# Antibody recognition of a TRASH domain-containing protein

The target is a TRASH domain-containing protein from unclassified Desulfobacteraceae.

Target sequence: MIFLKLLFFGTAFFFGYRIVKPWLSKHISIHISNGNKEEIEDVMVKDPCCETYFPKRDGVYAHIRGQDFYFCSKECRDKYLETLK

Starting Fv, with VH and VL each numbered sequentially: VH: EVQLVESGGALVQPGRSLRLSCAASGFTFSDNAMHWVRQAPGKGLEWVSGIKRSGRPLGYADSVKGRFTISRDNAKNSLYLQVNSLRAEDTALYYCVKDGQIKVGDFTIEGPMDYWGQGTLVTVSS VL: DIVMTQFPLSLPVTPGEPASISCRSSQSLTFSSALTYLDWYLQKPGQSPQLLIYLASNRASGVPDRFSGSGSGTDFTLKISRVEAEDVGVYYCMQDFSEETFGQGTRLEIK

The predicted pose of the binder on its target:
Amino acid sequence: MIFLKLLFFGTAFFFGYRIVKPWLSKHISIHISNGNKEEIEDVMVKDPCCETYFPKRDGVYAHIRGQDFYFCSKECRDKYLETLK
Amino acid sequence: EVQLVESGGALVQPGRSLRLSCAASGFTFSDNAMHWVRQAPGKGLEWVSGIKRSGRPLGYADSVKGRFTISRDNAKNSLYLQVNSLRAEDTALYYCVKDGQIKVGDFTIEGPMDYWGQGTLVTVSS
Amino acid sequence: DIVMTQFPLSLPVTPGEPASISCRSSQSLTFSSALTYLDWYLQKPGQSPQLLIYLASNRASGVPDRFSGSGSGTDFTLKISRVEAEDVGVYYCMQDFSEETFGQGTRLEIK
Repeated sequence: MIFLKLLFFGTAFFFGYRIVKPWLSKHISIHISNGNKEEIEDVMVKDPCCETYFPKRDGVYAHIRGQDFYFCSKECRDKYLETLK
Repeated sequence: EVQLVESGGALVQPGRSLRLSCAASGFTFSDNAMHWVRQAPGKGLEWVSGIKRSGRPLGYADSVKGRFTISRDNAKNSLYLQVNSLRAEDTALYYCVKDGQIKVGDFTIEGPMDYWGQGTLVTVSS
Repeated sequence: DIVMTQFPLSLPVTPGEPASISCRSSQSLTFSSALTYLDWYLQKPGQSPQLLIYLASNRASGVPDRFSGSGSGTDFTLKISRVEAEDVGVYYCMQDFSEETFGQGTRLEIK
């Protein structure tokens, strides 16, 4: 059984922080238990085609030659994939 | 053995709200984009909304923008659709749909809607 | 929104004969990558839709080779080389580029 209100208990420490997370319901939809996903969703990444920085969770995904890539748009992804022929 | 089981459909009056749910199994739910597609009785298919694996919405059909909200809980392998301010034209069978993955050359991208549930019926009638 | 238009909307066919269904998009579905974001679905009577063709021309797993898709840009065609009784149903094209939209459907019937 999982504590779905986890972000609430024993996590108070990380909670000191909590004062700074007014966006809790959006960023932590239940997670220290799945915490890695929250951090991934907030990470900024660079589009390898247009070099624009954007939030990873907004990215368009592709798995290329054993590695995950994220693009700011399908157009950038498709353009990048063309360069790999 | 992919299974998508929708629930939450009901007969309701115009202006009311429902929350549709979809329980997923047989695949790694958190690796896949998901969609809601609806079909009015005797009519064709209409895409309603989709959601990335991250929980960020892909968008909404114009007919439902501002009234419907898609969401997911990857820990519970569940997809949701909050349907507010229901109108008669929202009467439909609502399908939970899984995106697949496509291997193209030496890369893999998100792919077509490869598995569909059985649907949950929403009827909006005064 | 990208509008998808199918022709014909009703298609009676004699068993064993070929069938062809057309789909047109209001915008090109072939973008900078030569990937063409068009899929075909079949909804058999009383069933949920099932994927037939993806990226305009690739058959989904388990789909018989009598089904083939072609086209690029804005004009697409689904062909069935020899219609069988089990092919009865409604065929939908769908664009998978932006906020997916379906065609109106083509009802294939045995005459």

None of these antibodies has been made or assayed, so all structures and effects on binding are computed predictions.

## Mutant 1

Changing S to T at VL position 32, in CDR-L1, leaves predicted affinity about the same. The mutation adds a methyl group and keeps the hydroxyl, but neither antibody docks convincingly enough to compare contacts. The starting design remains the baseline.

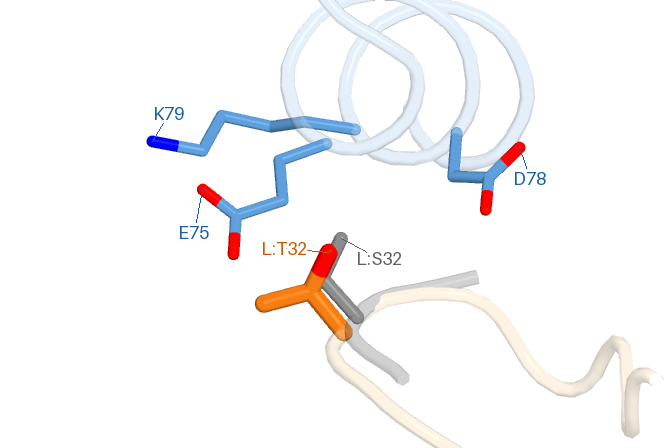
S to T at VL position 32 near target E75, D78 and K79, with the old side chain gray, the new one orange and target residues blue. Here and below, any dashes link polar atoms that lie close in one sampled model; the text goes by what most predictions agree on, which may be fewer bonds.

## Mutant 2

Together, I to Q at VH position 109 (CDR-H3) and Y to N at VL position 37 (CDR-L1) are predicted to weaken binding. Both reduce nonpolar surface, although without a reliable pose the contacts offer no explanation. Neither is kept.

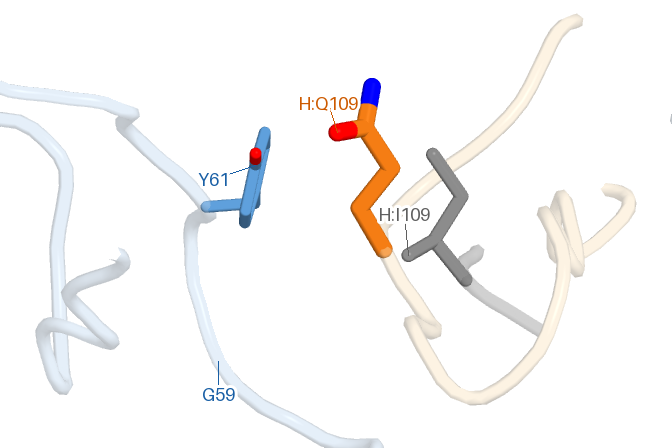
I to Q at VH position 109 near target G59 and Y61, with the baseline superimposed on the mutant's pose.

## Mutant 3

With A to F at VH position 33 (CDR-H1) and A to V at VL position 34 (CDR-L1), predicted affinity rises sharply. A well-defined complex emerges, in which VH F33 grazes target G59 and VL V34 rests against L81 and E82 of a target helix. The added hydrophobic surface may settle the pose, though the mutations' shares cannot be separated. This mutant becomes the baseline.

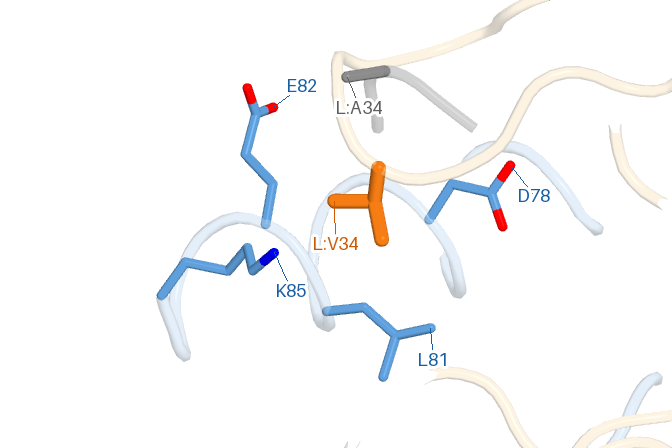
A to V at VL position 34 beside target D78, L81, E82 and K85.

## Mutant 4

Substituting I to F at VH position 109 is predicted to weaken binding greatly. In the baseline, I109 lies against target A62 and R77, between a strand and a helix. The mutant has no dependable pose, suggesting that this space suits a branched aliphatic group better than a broad ring. I109 stays.

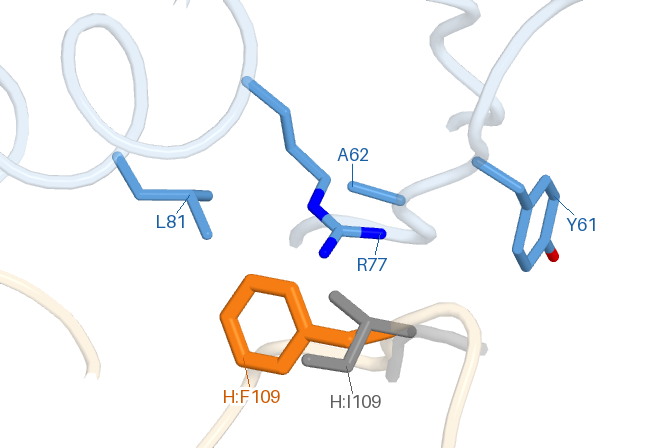
I to F at VH position 109, overlaid on the baseline pose with target Y61, A62, R77 and L81.

## Mutant 5

Predicted affinity holds roughly steady after T to Y at VH position 108 (CDR-H3) and A to F at VL position 60 (CDR-L2). VH residue 108 keeps its main-chain hydrogen bond to the backbone of target H63, and the new ring adds contact with that histidine. However, VH D106 loses its salt bridge to target R65, perhaps offsetting the gain. VL residue 60 makes no lasting contact in either form. The baseline stands.

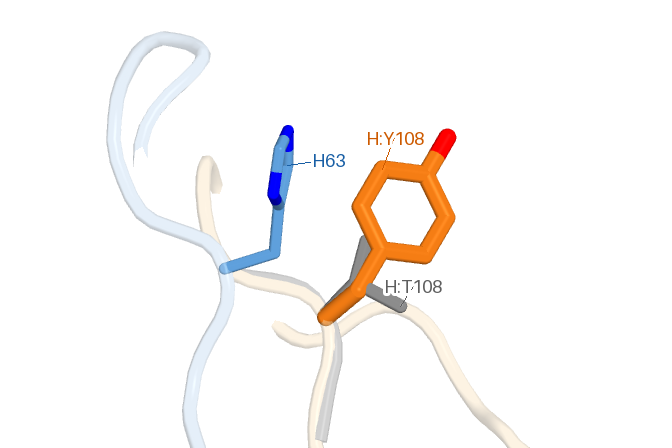
T to Y at VH position 108 beside target H63.

## Mutant 6

Combining S to V at VH position 54 (CDR-H2) with Q to I at VH position 101 (CDR-H3) makes predicted affinity fall steeply. S54 had touched target R57 and hydrogen-bonded to D58, while Q101 only brushed target Y61. The pose now becomes uncertain. Valine's lack of a hydroxyl is a plausible cause, but either mutation could be responsible, and both are discarded.

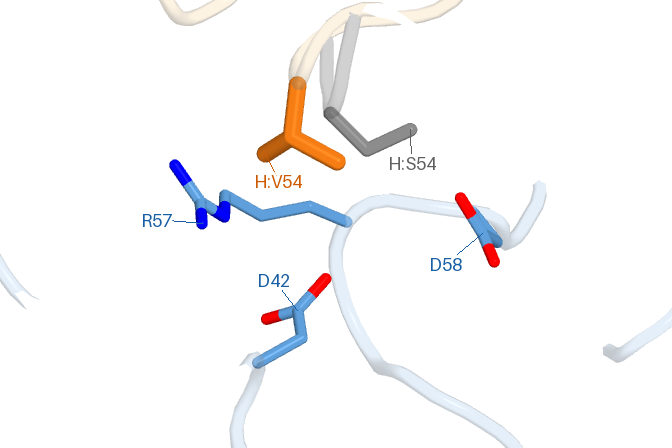
S to V at VH position 54, overlaid on the baseline pose with target D42, R57 and D58.

## Mutant 7

The pair S to G at VH position 54 and F to Y at VH position 107 (CDR-H3) is predicted to weaken binding. Glycine gives up the bond to target D58 and most contact with R57. Tyrosine still meets target I64 and L81, but brings a polar group to these hydrophobic residues. Either cost might outweigh the new hydrogen bonds from VH K52 to the target D58 backbone and from VL S33 to target K85. The baseline is retained.

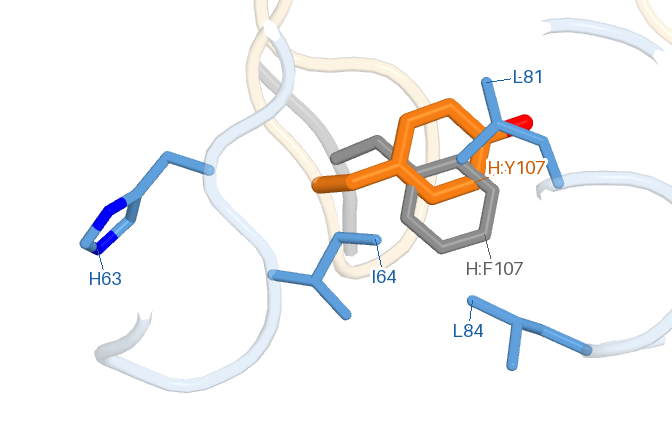
F to Y at VH position 107 among target H63, I64, L81 and L84.

## Mutant 8

When S to T at VL position 32 accompanies D to H at VL position 96 (CDR-L3), predicted affinity rises. T32 loses serine's hydrogen bond to the target D78 backbone but extends its contact from D78 and E82 to include K79. H96 keeps a main-chain bond to target K74 while giving up the salt bridge. Elsewhere, VH K52 gains a bond to the target D58 backbone, and VL S33 loses one to target E82.

Closer packing along the helix may compensate for the lost polar contacts, but neither mutation is isolated in this background. Both enter the baseline.

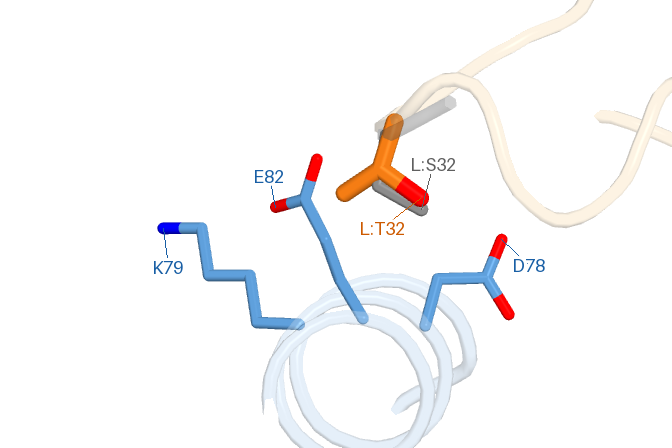
S to T at VL position 32 beside target D78, K79 and E82.

## Mutant 9

S to F at VH position 30 (CDR-H1), along with F to L at VL position 31 (CDR-L1), is predicted to weaken binding substantially. VH residue 30, previously without a stable contact, gains a main-chain bond to target R57. VL F31 had spanned target K74, E75 and D78, whereas leucine reaches only E75. That reduced coverage is the likelier cause, and the pair is dropped.

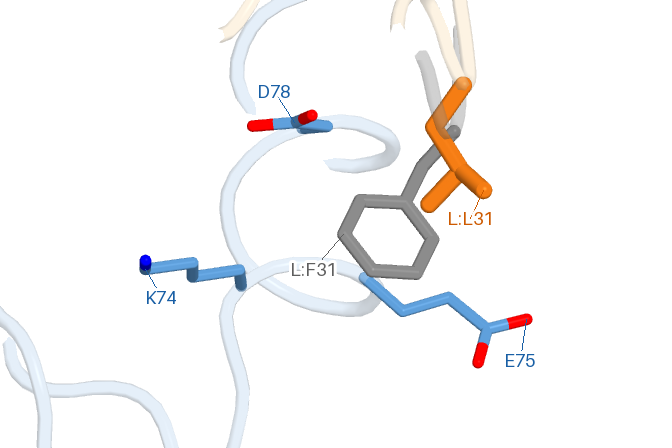
F to L at VL position 31 beside target K74, E75 and D78.

## Mutant 10

Predicted affinity falls with E to W at VH position 110, in CDR-H3. The glutamate had contacted target V60 and Y61, hydrogen-bonded to the Y61 backbone and formed a salt bridge with R77. Tryptophan preserves only the packing against Y61, and VH K52 also loses its bond to target D58. Bulk appears to be a poor substitute for the carboxylate, so E110 stays.

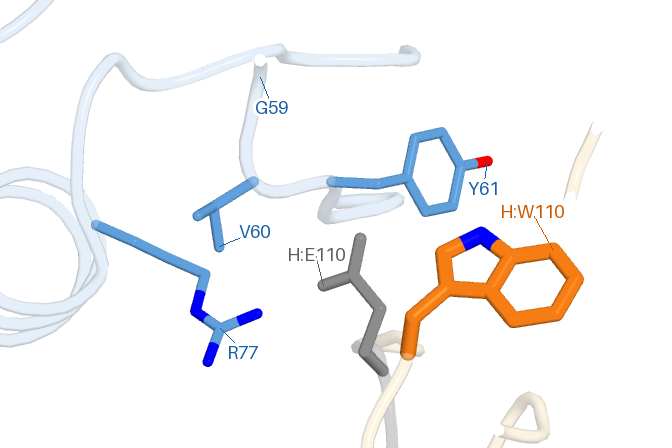
E to W at VH position 110 near target G59, V60, Y61 and R77.

## Mutant 11

Pairing E to M at VH position 110 with L to K at VL position 35 (CDR-L1) brings a large fall in predicted affinity. No credible pose remains. Methionine lacks the carboxylate, while lysine replaces a leucine that lay against target D78. Opposite charges might seem a good match there, but any benefit fails to rescue this combination. The baseline is unchanged.

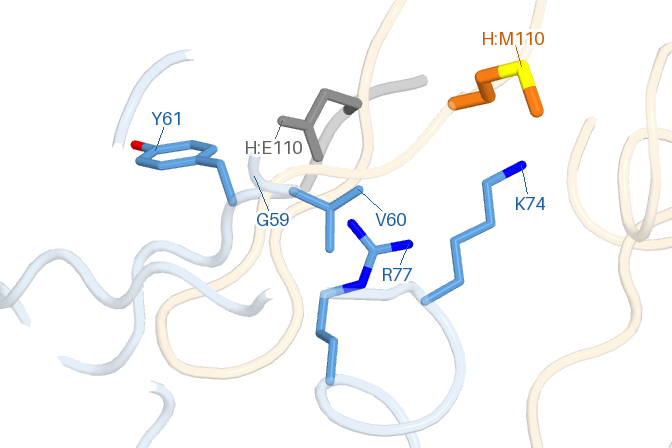
E to M at VH position 110, overlaid on the baseline pose with target G59, V60, Y61, K74 and R77.

## Mutant 12

The mutation P to V at VH position 112, in CDR-H3, is predicted to strengthen binding. Neither residue steadily touches the target, so the effect is probably indirect: removing proline's ring may let the loop adjust. VH E110 gains main-chain hydrogen bonds to the target Y61 backbone and to R77. The mutant improves despite losing the contacts of VH K52 with the target D58 backbone, VH D106 with target R65 and VH I109 with target A62. It becomes the baseline.

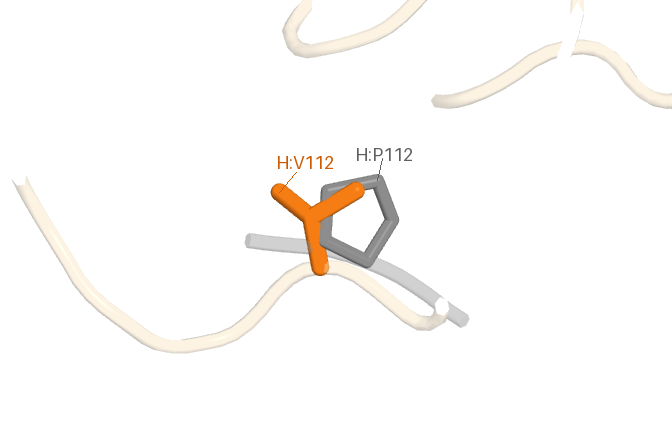
P to V at VH position 112, with no target residue close enough to be drawn.

## Mutant 13

Predicted affinity drops markedly with F to Y at VH position 107 and F to S at VL position 31. VH Y107 retains contact with target I64 and L81. VL S31 touches and hydrogen-bonds to target D78 but abandons K74 and E75. Its neighbor T32 loses target D78, K79 and E82, although S33 picks up D78. The VL ring may therefore help seat the whole loop, though the tyrosine could also contribute to the loss. Neither mutation is adopted.

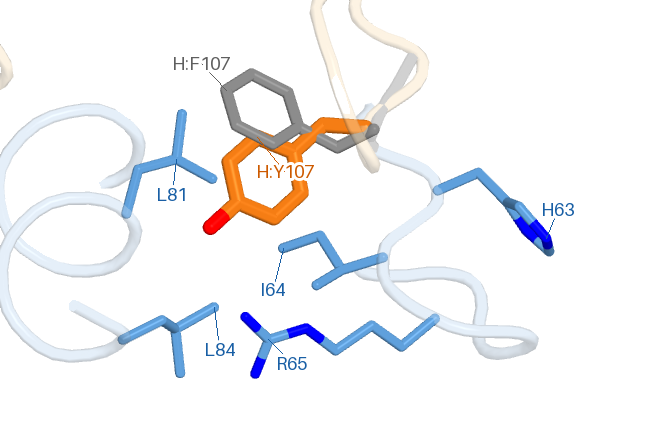
F to Y at VH position 107 among target H63, I64, R65, L81 and L84.

## Mutant 14

F to Y at VH position 107, now with E to S at VH position 110, is predicted to weaken binding severely. The baseline uses these residues to engage target I64 and L81, and Y61 and R77, respectively. The mutant lacks a trustworthy pose, and this pair alone cannot show which change matters. The baseline stays.

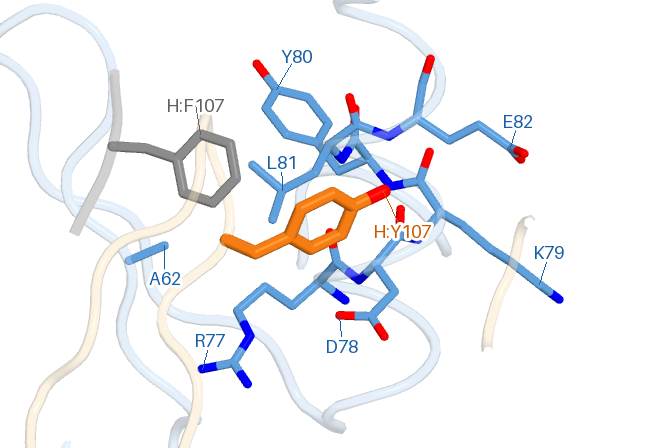
F to Y at VH position 107, overlaid on the baseline pose with target A62 and R77 through E82.

## Mutant 15

On its own, E to S at VH position 110 sends predicted affinity far below the baseline. The defined pose disappears, so this mutation could suffice to explain mutant 14. Serine is probably too short to reproduce glutamate's packing against target Y61 and its side-chain bond to that backbone, which may support the main-chain bonds as well. Glutamate is kept.

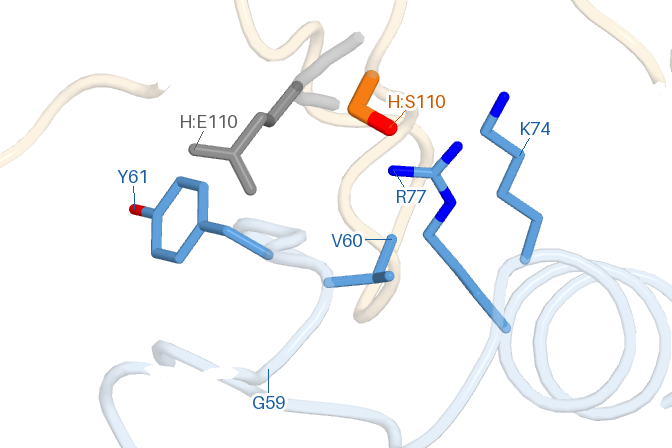
E to S at VH position 110, overlaid on the baseline pose with target G59, V60, Y61, K74 and R77.

## Mutant 16

Joining T to Y at VH position 108 with E to S at VH position 110 is predicted to weaken binding greatly. The antibody docks differently: Y108 lies against target R57 instead of pairing with the H63 backbone, and S110 has no persistent partner. The tyrosine evidently cannot make up for the missing glutamate, and both mutations are set aside.

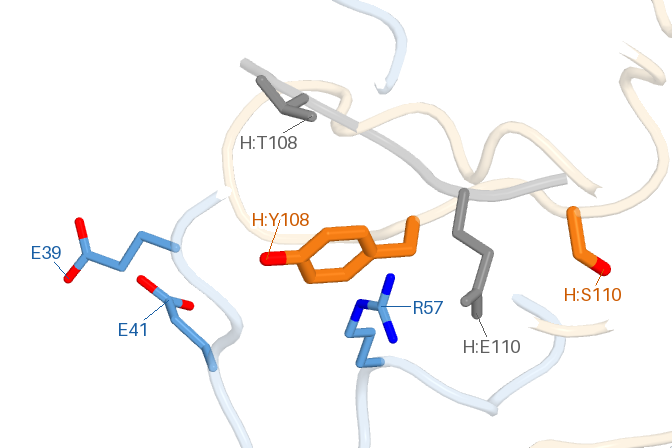
T to Y at VH position 108 and E to S at VH position 110 near target E39, E41 and R57, with the baseline superimposed on the mutant's pose.

## What the target asks of a binder

Mutant 12 is the best design overall, with a confidently modelled interface and predicted binding far stronger than at the start. It carries F33 and V112 in VH, and T32, V34 and H96 in VL.

Final sequence: VH: EVQLVESGGALVQPGRSLRLSCAASGFTFSDNFMHWVRQAPGKGLEWVSGIKRSGRPLGYADSVKGRFTISRDNAKNSLYLQVNSLRAEDTALYYCVKDGQIKVGDFTIEGVMDYWGQGTLVTVSS VL: DIVMTQFPLSLPVTPGEPASISCRSSQSLTFTSVLTYLDWYLQKPGQSPQLLIYLASNRASGVPDRFSGSGSGTDFTLKISRVEAEDVGVYYCMQHFSEETFGQGTRLEIK

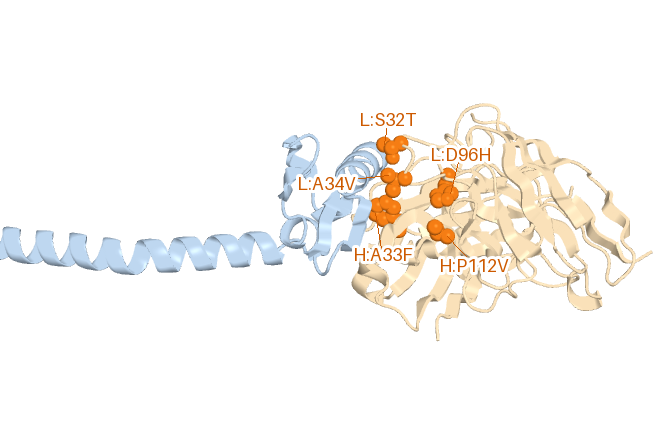
The final complex, with the target pale blue, the antibody pale orange and side chains that differ from the start shown as orange spheres.

Along the target strand, the predictions favor a CDR-H3 whose backbone pairs with Y61 and H63 through VH E110 and T108. They prefer glutamate at VH position 110, a branched aliphatic residue at 109 against target R77, and valine over proline at 112. VH F107 covers target I64 and L81; tyrosine there appears only in weaker-scoring pairs, so its own cost is uncertain.

On the target helix from K74 to E82, the models favor close packing despite the many charges. An aromatic VL F31 spans the helix surface, with the compact T32, V34 and L35 alongside. VL Y37 hydrogen-bonds to target R77 and D78, while VL residue 96 can do without its salt bridge to target K74.

Around target D42, R57 and D58, the modelled partners are polar residues of CDR-H2. VH S54 supplies a hydroxyl to D58, and VH R56 forms salt bridges with both aspartates.

The predictions argue most directly against replacing VH E110 or putting phenylalanine at VH position 109. On the evidence of paired mutations, they also discourage shrinking VL F31 or removing the hydroxyl of VH S54.